User: How does this nanobody sit on its target, a bacterial VRR-NUC domain-containing protein?

Target: MREREIEQKLVSEVKRRGGICPKWVSPGFDGMPDRLVFLPGRHFGMVEVKAPGEKPRALQASRHRLLKKLGFPTYILDGVEQIGGILDEIQST

Starting nanobody: QLQLVESGGGLVQAGGSMRLSCAASRNIGNTYAGWHRQAPGKQRELVAKIVGDRIDYADSVKGRFTISRDNTKNTVYLQMNSLKVEDTAVYYCAALDRAWGKYYWGQGTQVTVSS

In silico complex, binder last:
Amino acid sequence: MREREIEQKLVSEVKRRGGICPKWVSPGFDGMPDRLVFLPGRHFGMVEVKAPGEKPRALQASRHRLLKKLGFPTYILDGVEQIGGILDEIQST
Amino acid sequence: QLQLVESGGGLVQAGGSMRLSCAASRNIGNTYAGWHRQAPGKQRELVAKIVGDRIDYADSVKGRFTISRDNTKNTVYLQMNSLKVEDTAVYYCAALDRAWGKYYWGQGTQVTVSS
Repeated sequence: MREREIEQKLVSEVKRRGGICPKWVSPGFDGMPDRLVFLPGRHFGMVEVKAPGEKPRALQASRHRLLKKLGFPTYILDGVEQIGGILDEIQST
Repeated sequence: QLQLVESGGGLVQAGGSMRLSCAASRNIGNTYAGWHRQAPGKQRELVAKIVGDRIDYADSVKGRFTISRDNTKNTVYLQMNSLKVEDTAVYYCAALDRAWGKYYWGQGTQVTVSS
């Protein structure tokens, strides 16, 4: 399954749960996760969508560590079966 | 890298009970963990999940299966009661790694329910 198909399913499931999943850009600060997840109840997470088996690039990995250190959990999504678990985790924060 | 090791599978008579364990290589706290299963010729399906204190089950196992966790042992359990032949499958543990927010799978443990 291609990255775009996984991403489309993420957006659909976030919408089904009553949220929004905008794509965002960060000019001048590369490597940030490119999907924001907003769910009812002030739940928020950042998701990096990858094709199955792809690993984050070195800069993306650095950004994930930075965000985690600041208290903002980030997620790597590379399979449609993972979407439910990631969103459940976001909703538990 | 988070490693998950399932154990406790095997052969059991219908109506019997079995407990599966999923040992994590490091502390996963109260993050998402779940049990999935895959029967021959079928797609992998969610059986039970736990996030913090929230627990959910597939309809086919409600009232028969119980997920729990012991964070002192970094272990997630699946207690399976009133087993049916239809529960025969490879059972997989899944969990999110707190460090990366990445989904990891165990290698699976076979559960075979004989009539």

Advisor: All structures and binding effects here are inferred by computation rather than observed. Numbering runs sequentially along each chain, not by an antibody scheme.

The binder lies mainly along an acidic, helical stretch of the target. In CDR1, T31 rests against target E89, while Y32 covers target G85 and hydrogen-bonds through its backbone to E89. In CDR2, K49 forms a salt bridge with target D88, close to the like-charged target R17, and V51 meets target D88 and S92.

In CDR3, L96 contacts target I86 and E89, W100 reaches target A61 and H64, and Y103 leans on target Q82. Binder G101 pairs backbone to backbone with I76 in a target strand, and framework W105 sits against target E81.

User: What does G101->L in the binder's CDR3 do?

Advisor: Predicted affinity falls sharply from the start. Glycine hydrogen-bonds to the backbone of target I76, whereas the leucine variant has no reliable docked position. Such a close approach probably leaves little room for a side chain.

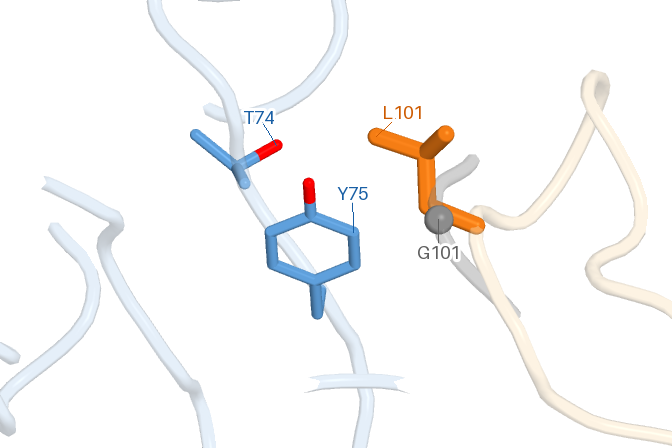
G101->L beside target T74 and Y75, with the old side chain gray, the new one orange and target residues blue. The close-ups each come from a single predicted structure, whose polar contacts are dashed; a bond that most other predictions lack is treated as absent in the text.

User: And G101->D?

Advisor: It is strongly disfavored by the calculation. Again no dependable arrangement replaces the pairing with target I76, suggesting that a shorter, charged side chain does not fit either.

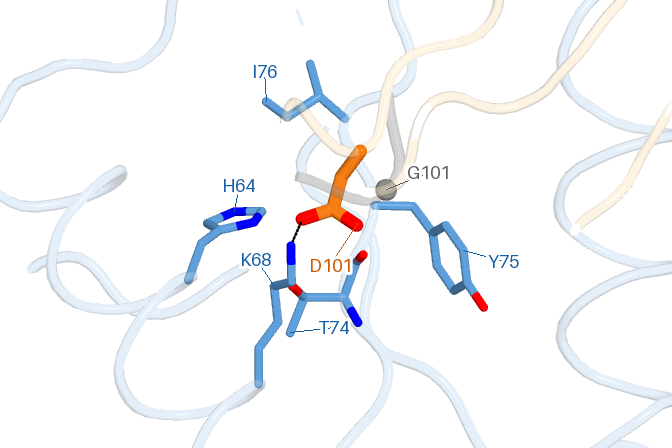
G101->D with target H64, K68, T74, Y75 and I76.

User: What about R98->K, also in CDR3?

Advisor: Predicted binding is essentially unchanged. Both residues only graze target K68, and the substitution preserves the positive charge.

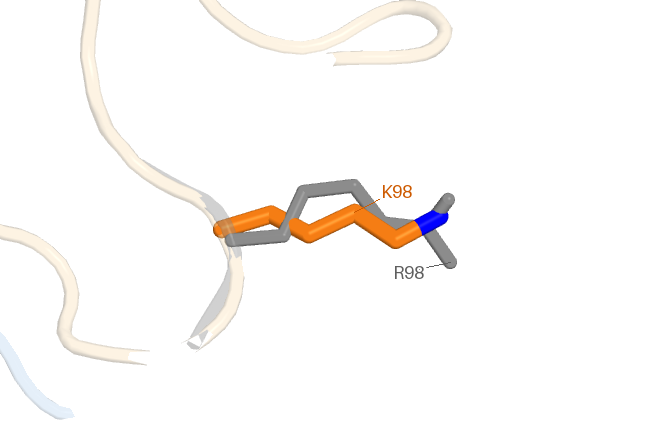
R98->K, with no target residue near enough to draw.

User: How does Y32->A in CDR1 fare?

Advisor: It comes out about level in the prediction. Alanine keeps the contact with target G85 and the backbone hydrogen bond to E89, so the ring seems dispensable. Shifts elsewhere may offset each other: binder R98 gains bonds to target K68 and E89, while binder T31 and L96 lose their packing against E89 and I86, respectively, and binder D56 nears the like-charged target D88.

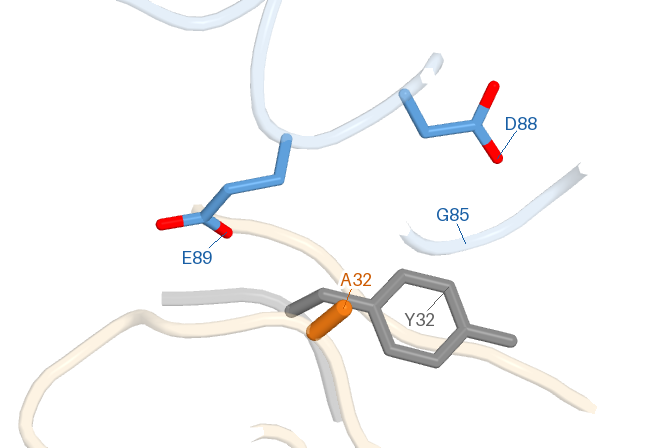
Y32->A with target G85, D88 and E89.

User: And R54->K in CDR2?

Advisor: Predicted affinity holds about steady, so the start remains the running best. Arginine merely brushes target D88, Q91 and S92, and lysine makes no lasting contact, as befits a peripheral position. Binder R98 gains a backbone hydrogen bond to target K68 without evident benefit.

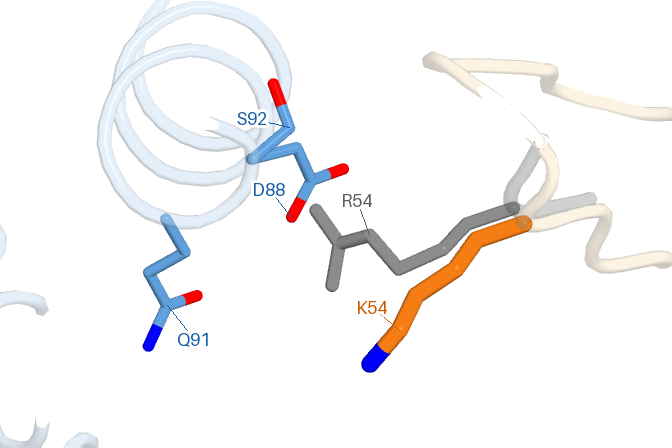
R54->K with target D88, Q91 and S92.

User: What happens with W100->E in CDR3?

Advisor: Predicted binding is improved, and this variant becomes the running best. Tryptophan's packing against target A61 and H64 gives way to a hydrogen bond from the E100 backbone to target K68, and binder R98 gains a salt bridge with target E89. The loop may settle better without the bulky ring, and a negative charge may suit the neighborhood of K68.

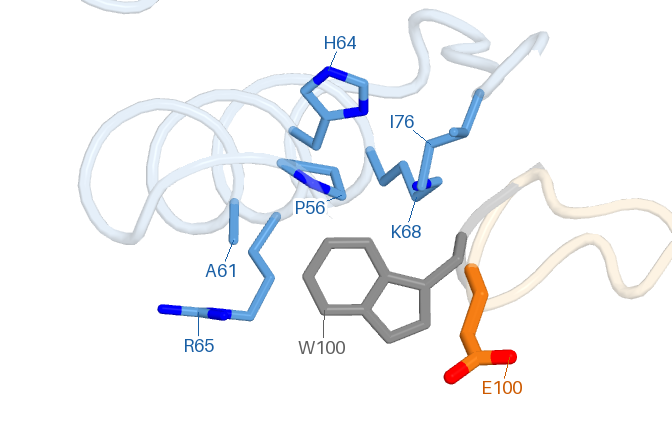
W100->E with target residues including A61, H64 and K68.

User: With E100 carried forward, what does G101->R do?

Advisor: It comes out far behind in the prediction. Glycine's backbone pairing with target I76 is replaced by no trustworthy pose. Since hydrophobic, negative and positive replacements all behave this way, space or backbone geometry is a likelier cause than charge.

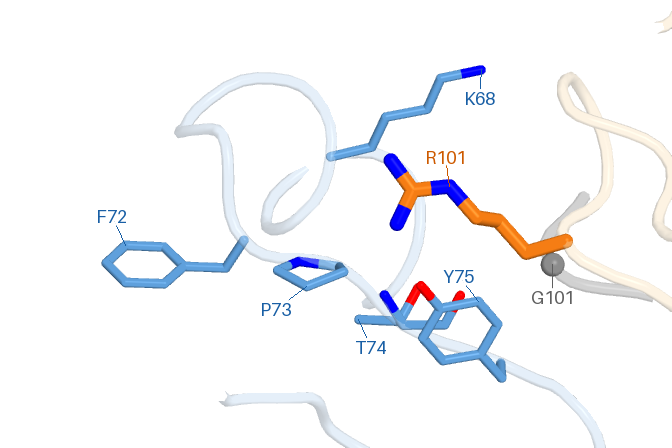
G101->R with target K68, F72, P73, T74 and Y75.

User: What about Y103->F in CDR3?

Advisor: The calculation has no real preference, so tyrosine stays. Phenylalanine keeps the contact with target Q82 and adds G85 and I86. The hydroxyl appears unnecessary, and the wider contact brings no clear advantage.

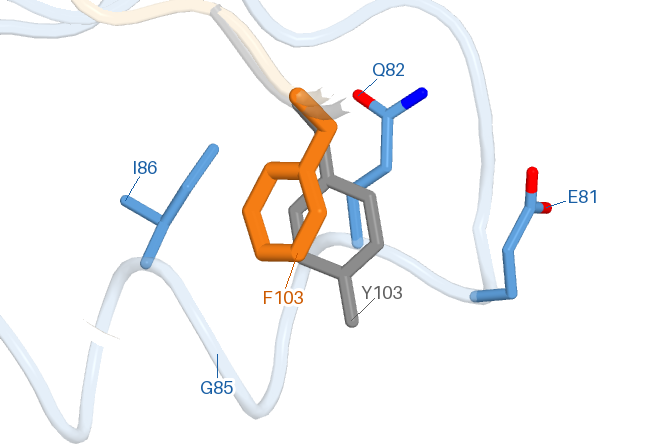
Y103->F with target E81, Q82, G85 and I86.

User: And Y32->H in CDR1?

Advisor: Predicted binding is reduced. Histidine retains tyrosine's contacts with target G85, D88 and E89 and adds a hydrogen bond to D88, while binder Y103 picks up G85. These contacts do not explain the loss.

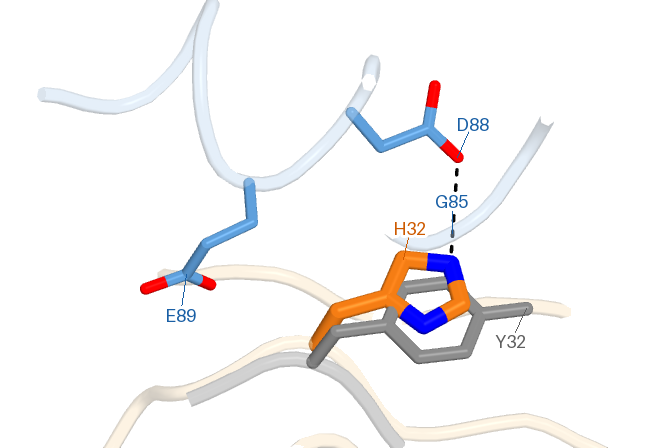
Y32->H with target G85, D88 and E89.

User: How does L96->K in CDR3 compare?

Advisor: Predicted affinity falls steeply. In the running best, leucine nestles against target Y75, I86 and E89; with lysine, the binder cannot be placed with confidence. Burying a charge beside Y75 and I86 probably costs more than attraction to E89 could repay.

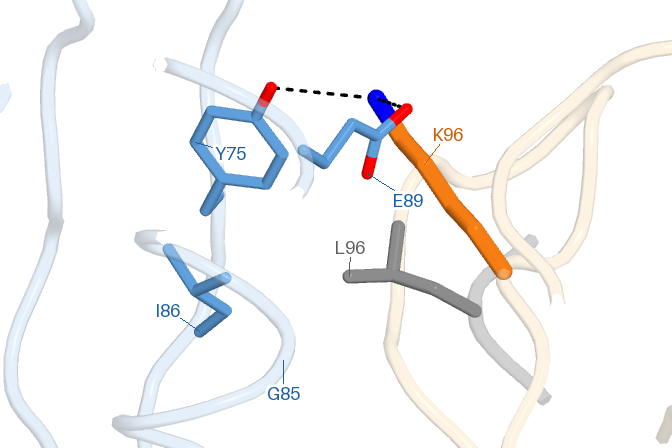
L96->K with target Y75, G85, I86 and E89.

User: What does V51->K in CDR2 do?

Advisor: The calculation disfavors it heavily. Valine lies against target E89 and S92. Lysine forms a salt bridge with E89 and a hydrogen bond to S92, while binder T31 gains a hydrogen bond to E89 and binder Y32 loses target D88. The new bonds may not cover the cost of fitting in a long side chain and stripping water from its charge.

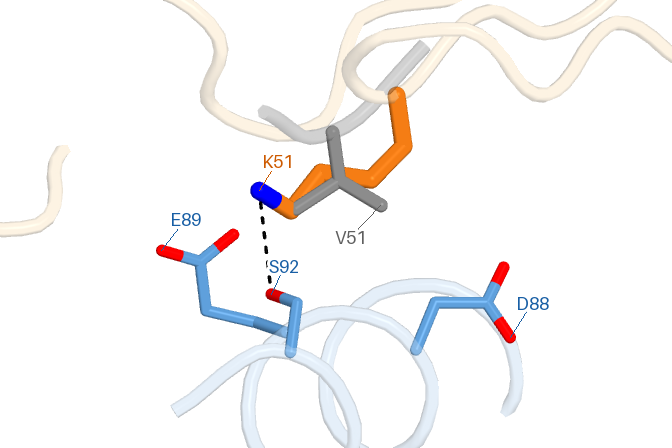
V51->K with target D88, E89 and S92.

User: And L96->W in CDR3?

Advisor: Predicted binding is greatly reduced. Tryptophan keeps leucine's contacts with target Y75, I86 and E89 and adds I76 and G85, while binder R54 bonds to the backbone of target D88. The ring may be too large to sit comfortably between the target's strand and helix, despite touching more of both.

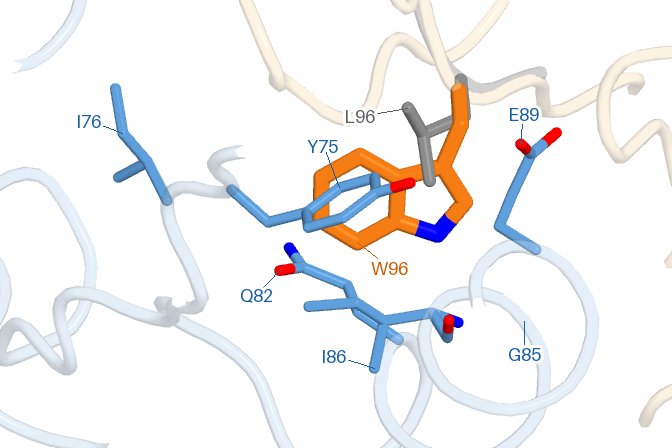
L96->W with target Y75, I76, Q82, G85, I86 and E89.

User: What about T31->A in CDR1?

Advisor: This variant comes out ahead in the prediction and becomes the running best, carrying A31 with E100. Threonine by now only skims target E89, as does alanine, and binder E100 loses its backbone hydrogen bond to target K68. The contacts leave the gain unexplained.

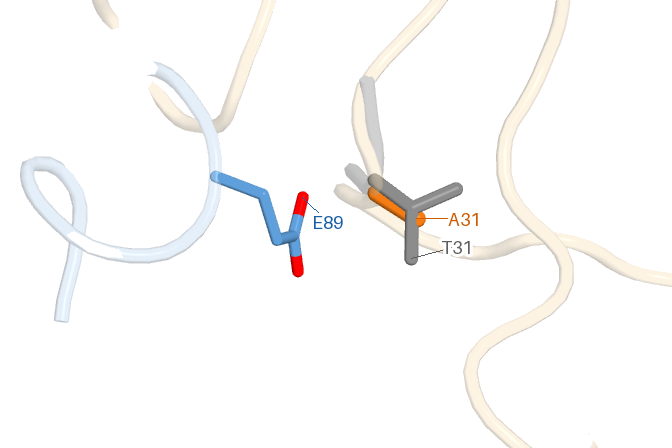
T31->A with target E89.

User: How does A99->E in CDR3 fare?

Advisor: Predicted binding is about the same, and alanine is kept. Either residue has only a glancing contact with target K68. Binder E100 regains its backbone bond to K68, so that bond seems to carry little weight alone.

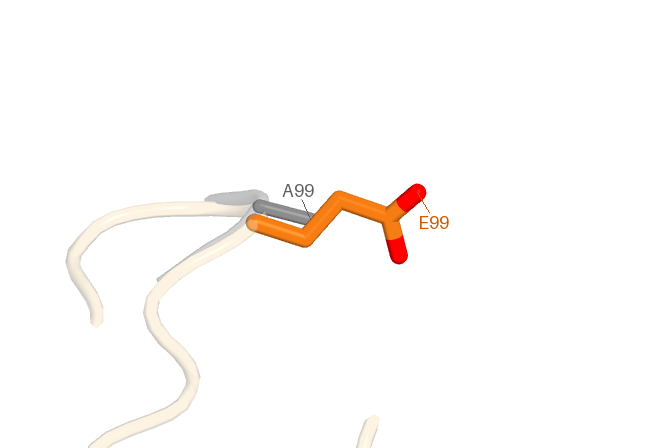
A99->E, with no target residue close enough to show.

User: And R54->W in CDR2?

Advisor: It is neither favored nor disfavored by the calculation, so arginine remains. Arginine has no persistent contact here, while tryptophan rests on target D88. A ring against an acidic residue at the rim apparently adds little.

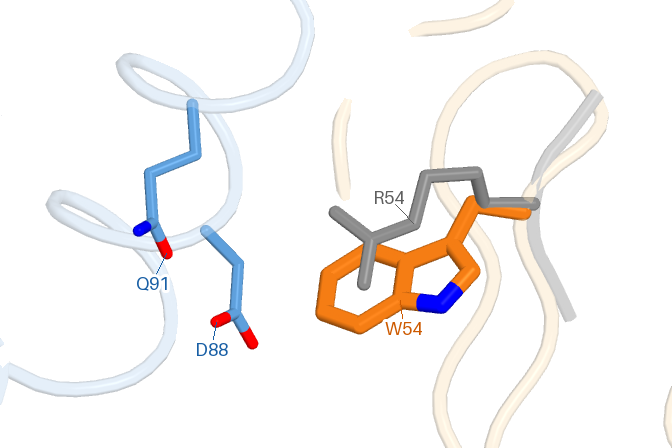
R54->W with target D88 and Q91.

User: What happens with G101->S in CDR3?

Advisor: Predicted affinity falls. Serine preserves the backbone pairing with target I76, hydrogen-bonds to target K68 and T74, and touches Y75. Binder V51 and A99 also gain contacts with target D88 and K68, respectively. Even a small side chain may crowd or strain the loop here, consistent with the heavier penalties for larger ones.

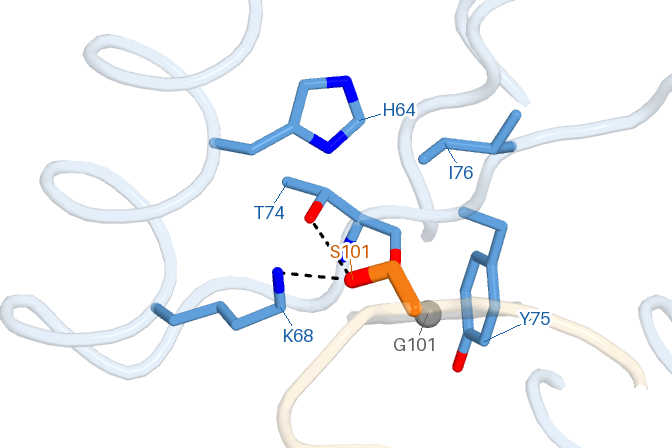
G101->S with target H64, K68, T74, Y75 and I76.

User: What about L96->I in CDR3?

Advisor: Predicted affinity rises sharply, making this the running best. Leucine in the preceding best contacts target Y75 and E89; isoleucine also reaches G85 and I86. Binder Y32 shifts its packing from target D88 to E89. Isoleucine has leucine's size but branches nearer the backbone, so it probably fits this hydrophobic patch better, without lysine's charge or tryptophan's bulk.

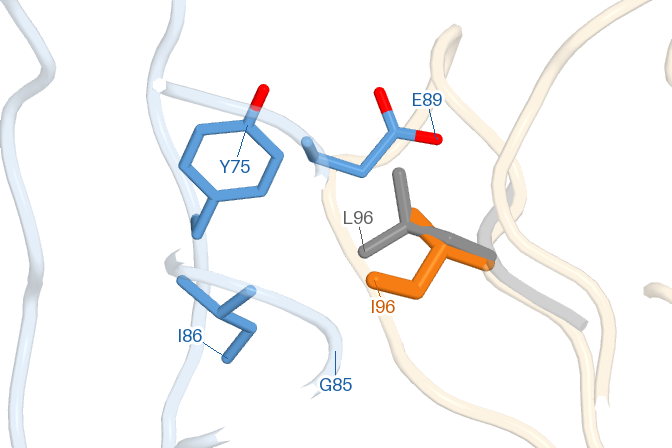
L96->I with target Y75, G85, I86 and E89.

User: Which variant ranks highest overall?

Advisor: The one combining T31->A, L96->I and W100->E. It comes out far ahead of the start in the prediction, with a confidently modelled interface.

Final nanobody: QLQLVESGGGLVQAGGSMRLSCAASRNIGNAYAGWHRQAPGKQRELVAKIVGDRIDYADSVKGRFTISRDNTKNTVYLQMNSLKVEDTAVYYCAAIDRAEGKYYWGQGTQVTVSS

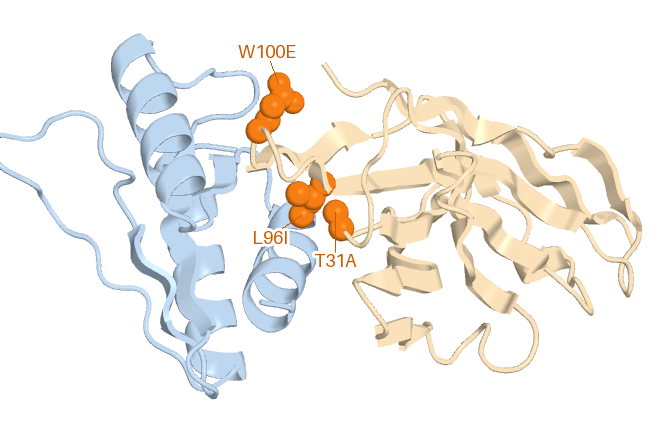
The whole final complex, with the target pale blue, the binder pale orange, and binder A31, I96 and E100 as orange spheres.

User: What does this target want from a binder?

Advisor: The predictions favor a close CDR3 fit: glycine at 101 for backbone pairing with target I76, and a medium, branched hydrophobic residue at 96, with isoleucine the best tried, against target Y75, G85, I86 and E89. They also prefer glutamate to tryptophan at 100, alanine to threonine at 31, and compact valine to lysine at 51.

Around that core, the final model has salt bridges from binder K49 and R98 to target D88 and E89, and backbone hydrogen bonds from binder Y32 and E100 to target E89 and K68. Binder Y103 and W105 cover target Q82 and E81. K49 and W105 are never varied, so their importance is untested, while positions 54, 98, 99 and 103 tolerate the substitutions tried.

The predictions argue against adding a side chain at 101, lysine or a large ring at 96, lysine at 51, and histidine at 32. On this surface they appear to reward fit more than extra contacts or added positive charge.